Interviewer: The target is a DUF4936 domain-containing protein from unclassified Burkholderiales.

Target sequence: MFIYFRLTGSRATEALQRLGAMQADLRARHPGLTARLLARTDSQDSTEPTWMEVYEHAHGLSEAFLADLRAAVQALPAGLIGPRHTESFAEFRLPTGHAT

Starting minibinder: SSFVERMRRLRERIERAAEEGSPEFPELADEFFTKLMVYMEALRMRGLNREAQELRRLYREGRELANRNRKGFVKLAGIVLDFIRRVS

This is the structural model for those sequences.
């Protein structure tokens, strides 16, 4: 599961700290979770950088994880990050259609 | 709508912005690059590293074109979409 958003560059240090702590907590609560935070390094607008969250689990992302992620994001300071855009790649030709 | 369909619609908006000389062109191109980076990461996670590397080459070329040749960027975006349709 991929989630991208923009943020105000002046809040990037706070956003890194809070999203980093959020992902560490989610990894602790969900054994086997891969959680990564990426930045677009070649951004043309350094005042509003673009970041991406990546979540993966070998058995798929559980409903319990999705609920915990939603709650953790709702607990973030208002306006810390811009609107989050979720992408899943059902268009990949998988034998079992696990992309969502 | 599918990811490919959303990318195609975005390219159509980019094409109109290029034709009209719209000030929106840089923001639309940036959105296209962001979606392309998301797709490249998805390919790498699936072990499709050759496909991800090919798209990274097109990404770098598109970065150059977006700054100096809007029509060339629209053409490159079409090449990217054709590639994604073949992999998807």
């Amino acid at each position: 599961m991929f989630i991208y958003f923009r943020l105000t560059g002046s809040r990037a240090t706070e956003a890194l700290q809070r999203l980093g702590a959020m992902q560490a907590d989610l990894r602790a609560r969900h054994p086997g979770l891969t959680a990564r935070l990426l930045a677009r390094t070649d951004s043309q607008d350094s005042t509003e950088p673009t970041w991406m969250e990546v979540y993966e689990h070998a058995h798929g992302l559980s409903e319990a994880f999705l609920a915990d992620l939603r709650a953790a994001v709702q607990a973030l300071p208002a306006g810390l990050i811009g609107p989050r855009h979720t992408e899943s790649f059902a268009e990949f030709r998988l034998p079992t259609g696990h992309a969502t | 709508s599918s990811f490919v369909e959303r990318m195609r619609r975005l390219r159509e908006r980019i094409e109109r912005a290029a034709e009209e000389g719209s000030p929106e062109f840089p923001e639309l191109a940036d959105e296209f690059f962001t979606k392309l980076m998301v797709y490249m990461e998805a390919l790498r996670m699936r072990g499709l590293n050759r496909e991800a590397q090919e798209l990274r080459r097109l990404y770098r070329e598109g970065r150059e074109l977006a700054n100096r040749n809007r029509k060339g960027f629209v053409k490159l975006a079409g090449i990217v979409l054709d590639f994604i349709r073949r992999v998807s």

Designer: All structures and binding outcomes here are computed predictions, not laboratory measurements.

Interviewer: The first trial makes the replacement Ala52Leu in the binder's helix 3. What happens?

Designer: It is predicted to boost binding and becomes the reference, the design that further replacements build on. Neither side chain holds a contact with the target, so the effect is probably indirect. Elsewhere, binder Glu31 gains a hydrogen bond to target Tyr4, and binder Val87 settles against target Phe92.

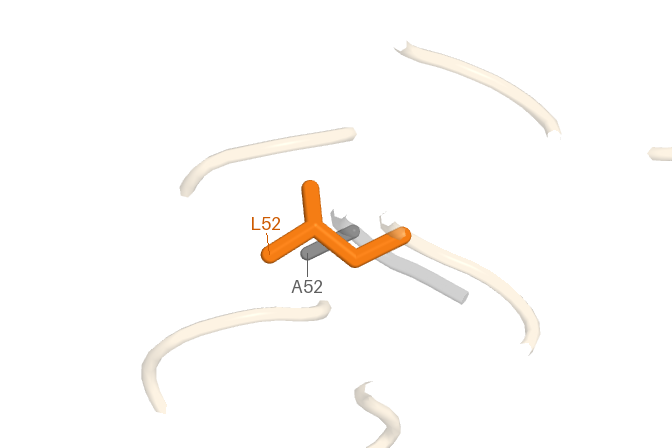
Ala52Leu, with the old side chain gray and the new orange; target residues, blue in close-ups, are too distant to appear. Dashes in these pictures mark polar contacts in a single prediction; only those that persist from model to model count as bonds in the text.

Interviewer: What about Val38Lys with Glu41Trp, in helix 2?

Designer: This variant comes out far behind in the prediction, with no reliable binding position. In the reference, both residues lie against target Phe2 and Met52, and Glu41 forms a salt bridge with target Arg36. Burying a charge, adding bulk and losing that bridge could each contribute.

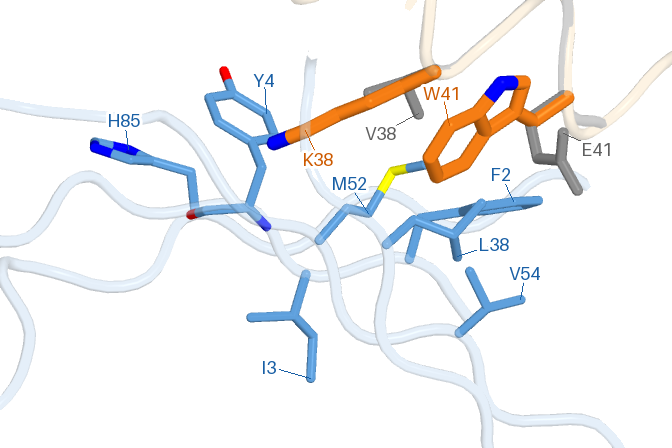
Val38Lys and Glu41Trp laid onto the reference pose, near target Phe2, Tyr4, Leu38 and Met52.

Interviewer: How do Phe3Ile in helix 1 and Val87Ala in helix 4 fare?

Designer: They are predicted to diminish binding. Isoleucine keeps phenylalanine's contacts with target Glu87 and Phe89 and adds Phe92. Alanine, however, loses valine's contact with target Phe92 and its backbone hydrogen bond to Arg93. Binder Ser88 also releases that arginine, suggesting a loosened C-terminus.

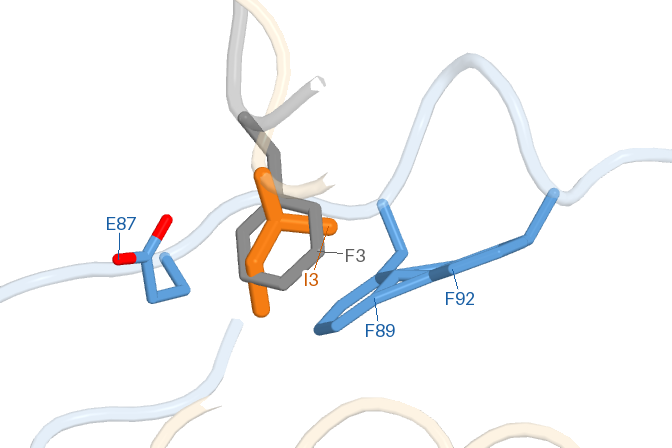
Phe3Ile beside target Glu87, Phe89 and Phe92.

Interviewer: And Lys35Glu with Glu41Pro?

Designer: The pair is predicted to destabilize the complex greatly, leaving the binder's placement uncertain. Lys35, in helix 2, normally hydrogen-bonds to target Tyr4 and pairs with target Glu87, which a glutamate would likely repel. Proline cannot form Glu41's salt bridge and tends to break helices.

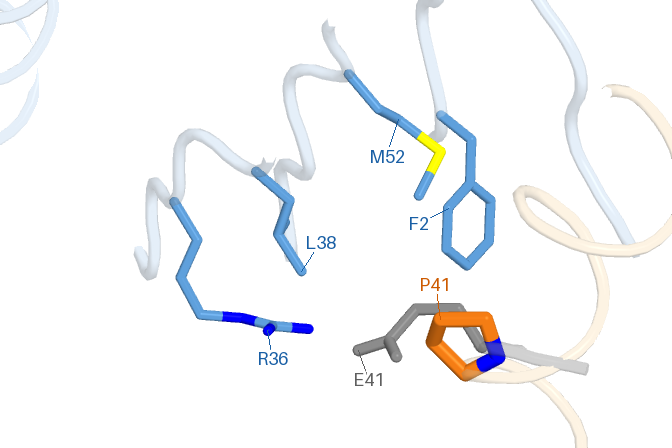
Glu41Pro laid onto the reference pose, with target Phe2, Arg36, Leu38 and Met52.

Interviewer: The next trial combines Phe33Asn and Glu41Gln in helix 2.

Designer: That is expected to be a much weaker binder. Position 33 only grazes target Arg40 either way. Glutamine keeps the packing against target Phe2, Leu38 and Met52, but offers Arg36 a hydrogen bond in place of a salt bridge. Binder Tyr59 also loses target Arg40 and Asp42. The missing charge may matter, though Phe33Asn could share the blame.

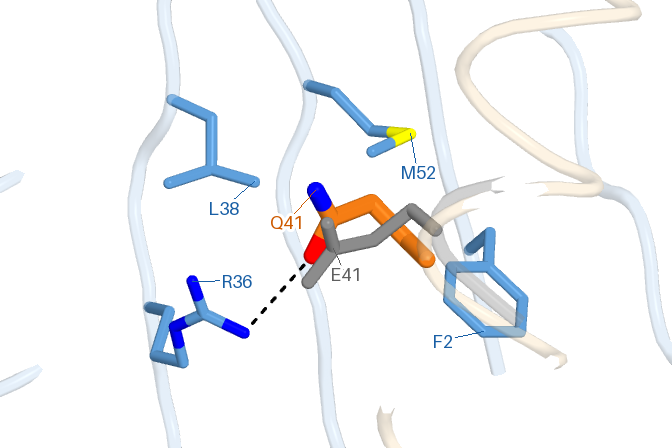
Glu41Gln among target Phe2, Arg36, Leu38 and Met52.

Interviewer: What do Asp30Ser in helix 2 and Tyr59Trp in helix 3 do?

Designer: Predicted binding is about the same, so the reference stays. Serine trades aspartate's salt bridge with target Arg40 for hydrogen bonds. Tryptophan still hydrogen-bonds to target Asp42, but rests against Arg40 where tyrosine bonded to it. This polar loop seems to accept different partners, unless the two effects cancel.

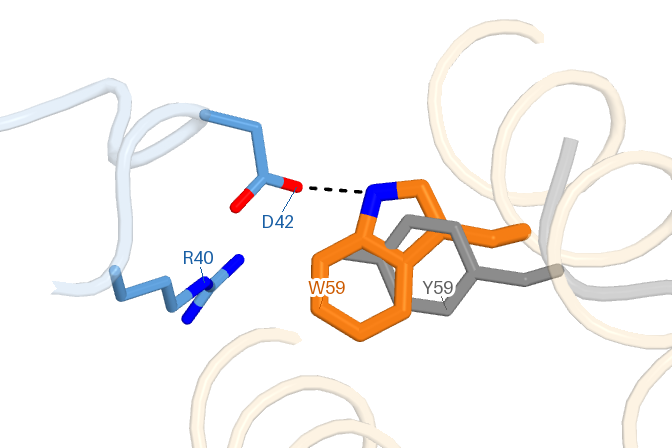
Tyr59Trp with target Arg40 and Asp42.

Interviewer: Suppose the replacements are Glu41Arg and Arg63Glu.

Designer: Together they are predicted to diminish binding sharply. Arg41 retains the packing but cannot form a salt bridge with target Arg36. In helix 3, Arg63 pairs with target Asp42 and bonds to its backbone, whereas Glu63 puts negative beside negative. Both reversals plausibly spoil the charge matching.

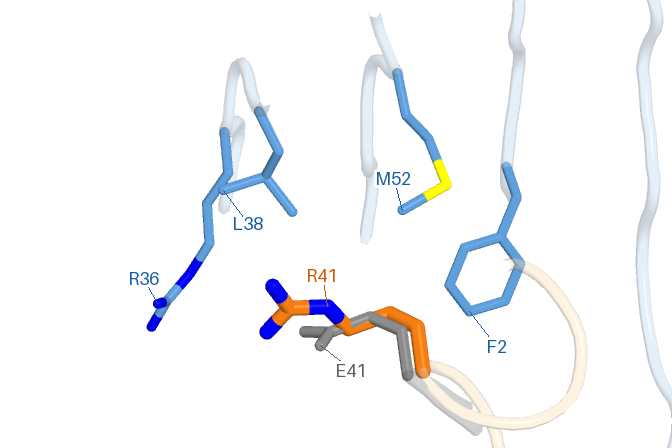
Glu41Arg near target Phe2, Arg36, Leu38 and Met52.

Interviewer: What about Phe3Leu and Arg6Ala in helix 1?

Designer: They come out behind in the prediction. Leucine preserves the contacts with target Glu87 and Phe89, but alanine gives up binder Arg6's salt bridge to that glutamate. The binder's C-terminus also lets go of target Phe92 and Arg93. Either loss might explain the drop.

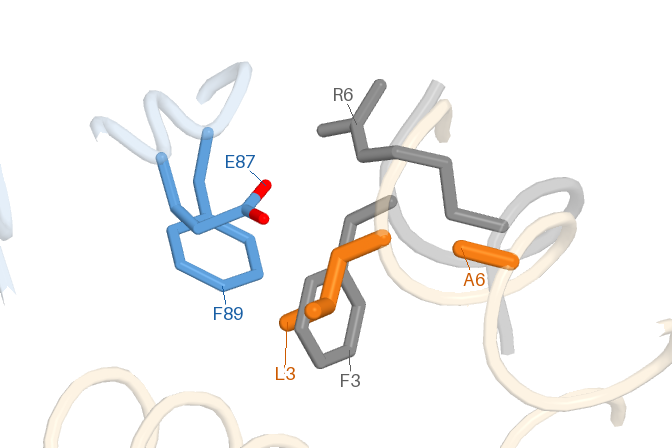
Phe3Leu and Arg6Ala with target Glu87 and Phe89.

Interviewer: And Leu43Lys alone, in helix 2?

Designer: It is predicted to destabilize the complex. Leucine rests on target Phe92, while lysine finds no lasting partner. Binder Tyr39, Ala42 and Leu48 lose that ring too, so Leu43 appears to support a hydrophobic cluster that a charged side chain cannot maintain.

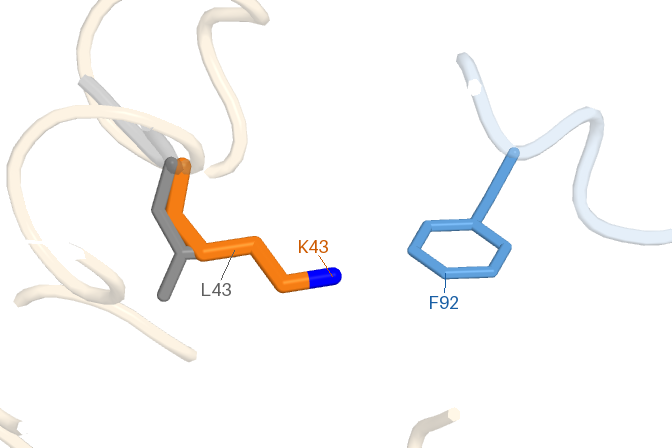
Leu43Lys beside target Phe92.

Interviewer: How does Thr34Val with Arg63Lys compare?

Designer: It comes out ahead in the prediction, and both replacements join Ala52Leu in the reference. In helix 2, valine gives up threonine's hydrogen bond to target Arg40, keeps touching Tyr4 and adds packing against Arg40 and Thr50. Lysine retains the salt bridge and backbone bond to target Asp42, though not arginine's packing. Binder Leu48 also reaches target Leu94. Added nonpolar contact may help, but neither replacement is tested alone.

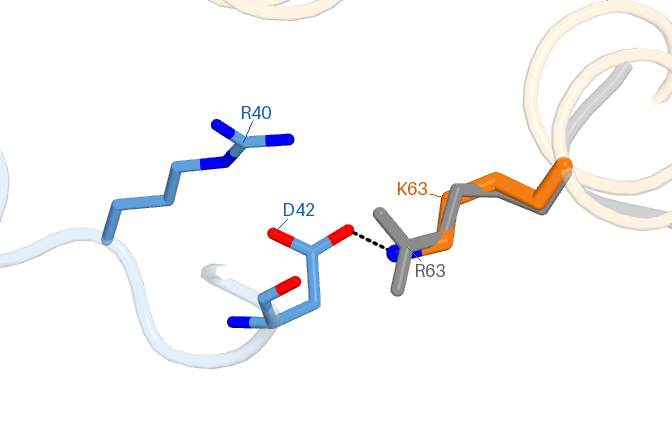
Arg63Lys with target Arg40 and Asp42.

Interviewer: What does Arg6Lys do by itself?

Designer: It leaves predicted binding essentially unchanged and is not carried forward. Lysine makes the same salt bridge with target Glu87, suggesting that either positive side chain serves.

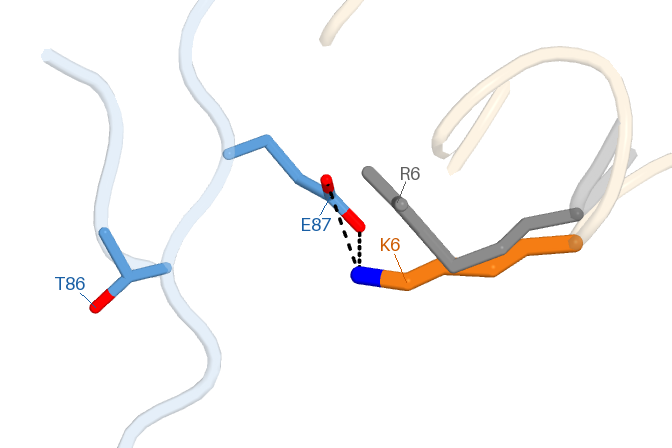
Arg6Lys near target Thr86 and Glu87.

Interviewer: And Arg6Tyr with Leu48Phe?

Designer: This design is expected to be a weaker binder. Tyrosine loses the bridge to target Glu87. In the loop after helix 2, phenylalanine leaves leucine's partners, target Phe92 and Leu94, for Pro95 and His98. The whole binder shifts, and its Ala42 and Leu43 come off target Phe92. Lost charge, added bulk or both could be responsible.

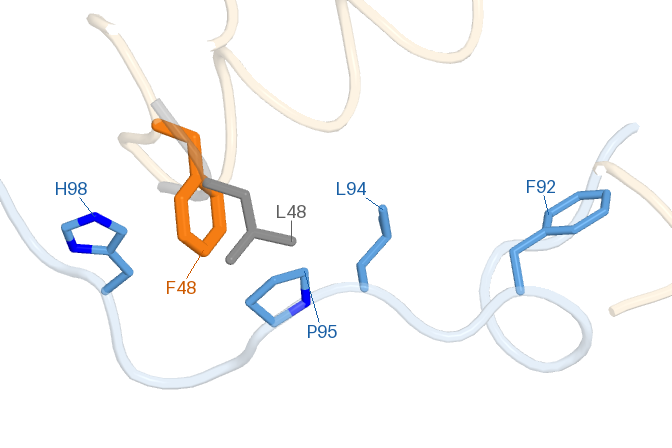
Leu48Phe with target Phe92, Leu94, Pro95 and His98.

Interviewer: The next trial pairs Arg44Asn with Ser88Asn.

Designer: In the prediction, it falls behind the reference. Asn44, in helix 2, removes a positive charge near target Arg36, which might seem helpful. At the C-terminus, serine only brushes target Arg93, and asparagine just as lightly touches Glu91, Phe92 and Arg93. These contacts don't explain the result.

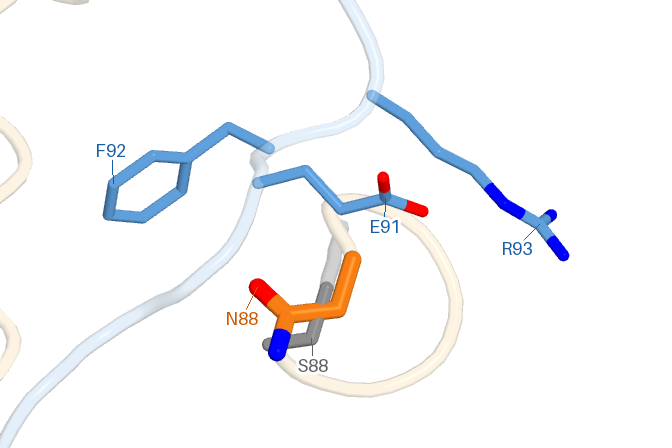
Ser88Asn near target Glu91, Phe92 and Arg93.

Interviewer: What follows from Phe33Met and Val38Ala?

Designer: They are predicted to diminish binding. Methionine, like phenylalanine, hardly reaches target Arg40. Alanine keeps valine's contacts with target Phe2, Met52 and Phe89 but loses Tyr4 and Glu87. It probably underfills this patch, although an effect from position 33 cannot be excluded.

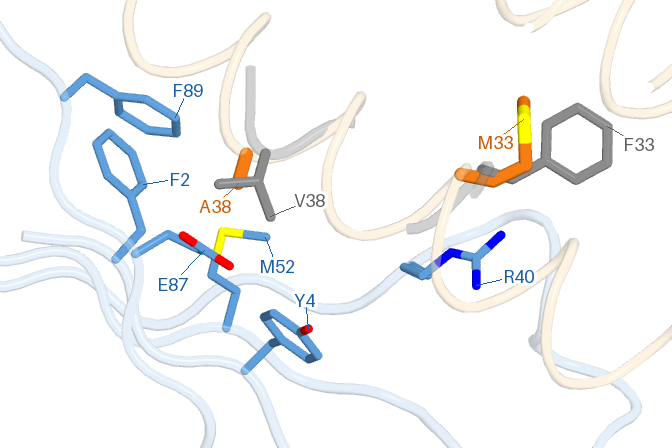
Val38Ala and Phe33Met with target Phe2, Tyr4, Arg40, Met52, Glu87 and Phe89.

Interviewer: What about Glu41His on its own?

Designer: A weaker binder is expected. Histidine still lies against target Phe2, Leu38 and Met52, but the salt bridge to Arg36 disappears. With no accompanying replacement, this is the clearest sign that the position benefits from a negative charge as well as packing.

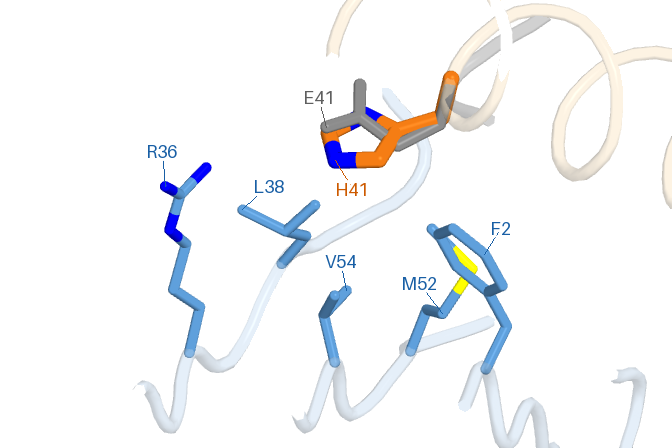
Glu41His among target Phe2, Arg36, Leu38, Met52 and Val54.

Interviewer: And Arg6Lys together with Val87Leu?

Designer: The pair is predicted to stabilize the complex, and both are kept. Lys6 preserves the bridge to target Glu87. Since it makes little difference alone, the gain probably comes from Val87Leu. Leucine keeps the backbone hydrogen bond with target Arg93 yet loses valine's contact with Phe92, so the contacts leave the gain unexplained.

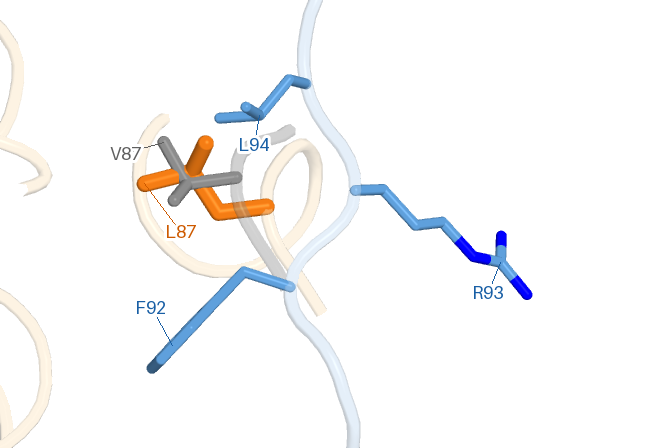
Val87Leu beside target Phe92, Arg93 and Leu94.

Interviewer: Which design is best overall?

Designer: That one, carrying Arg6Lys, Thr34Val, Ala52Leu, Arg63Lys and Val87Leu. It comes out far ahead of the start in the prediction, with a confidently modelled interface.

Its sequence: SSFVEKMRRLRERIERAAEEGSPEFPELADEFFVKLMVYMEALRMRGLNRELQELRRLYREGKELANRNRKGFVKLAGIVLDFIRRLS

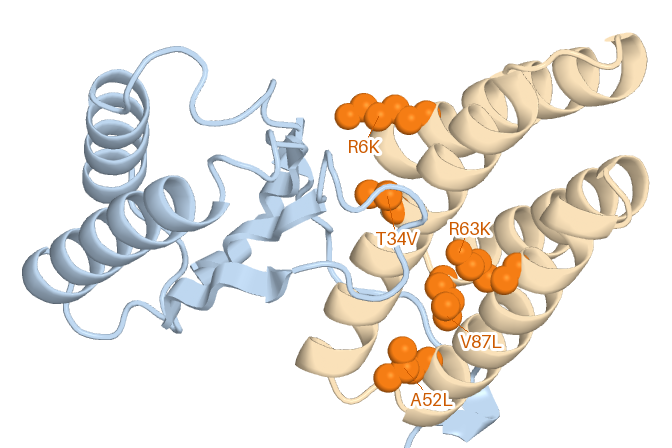
The whole final complex, target pale blue and binder pale orange, with side chains that differ from the start as orange spheres.

Interviewer: So what does this target want from a binder?

Designer: The predictions favor a helix laying nonpolar side chains across the target's strands. Binder Val34, Val38, Ala42 and Met45 together cover target Phe2, Tyr4, Met52 and Phe89, while binder Tyr39, Leu43 and Leu48 gather around target Phe92.

Around that core, they favor complementary charges: glutamate at binder position 41 for target Arg36, and lysine or arginine at positions 6 and 63 for target Glu87 and Asp42, respectively. Leucine suits binder positions 52 and 87, with the C-terminal backbone bonded to target Arg93. Binder positions 30 and 59 look more tolerant.

They argue against replacing binder Glu41 or putting lysine at 43. On the less certain evidence of paired replacements, they also discourage shrinking or charging Val38, enlarging Leu48, trimming position 87 to alanine, and giving up the positive charge at 6, 35 or 63.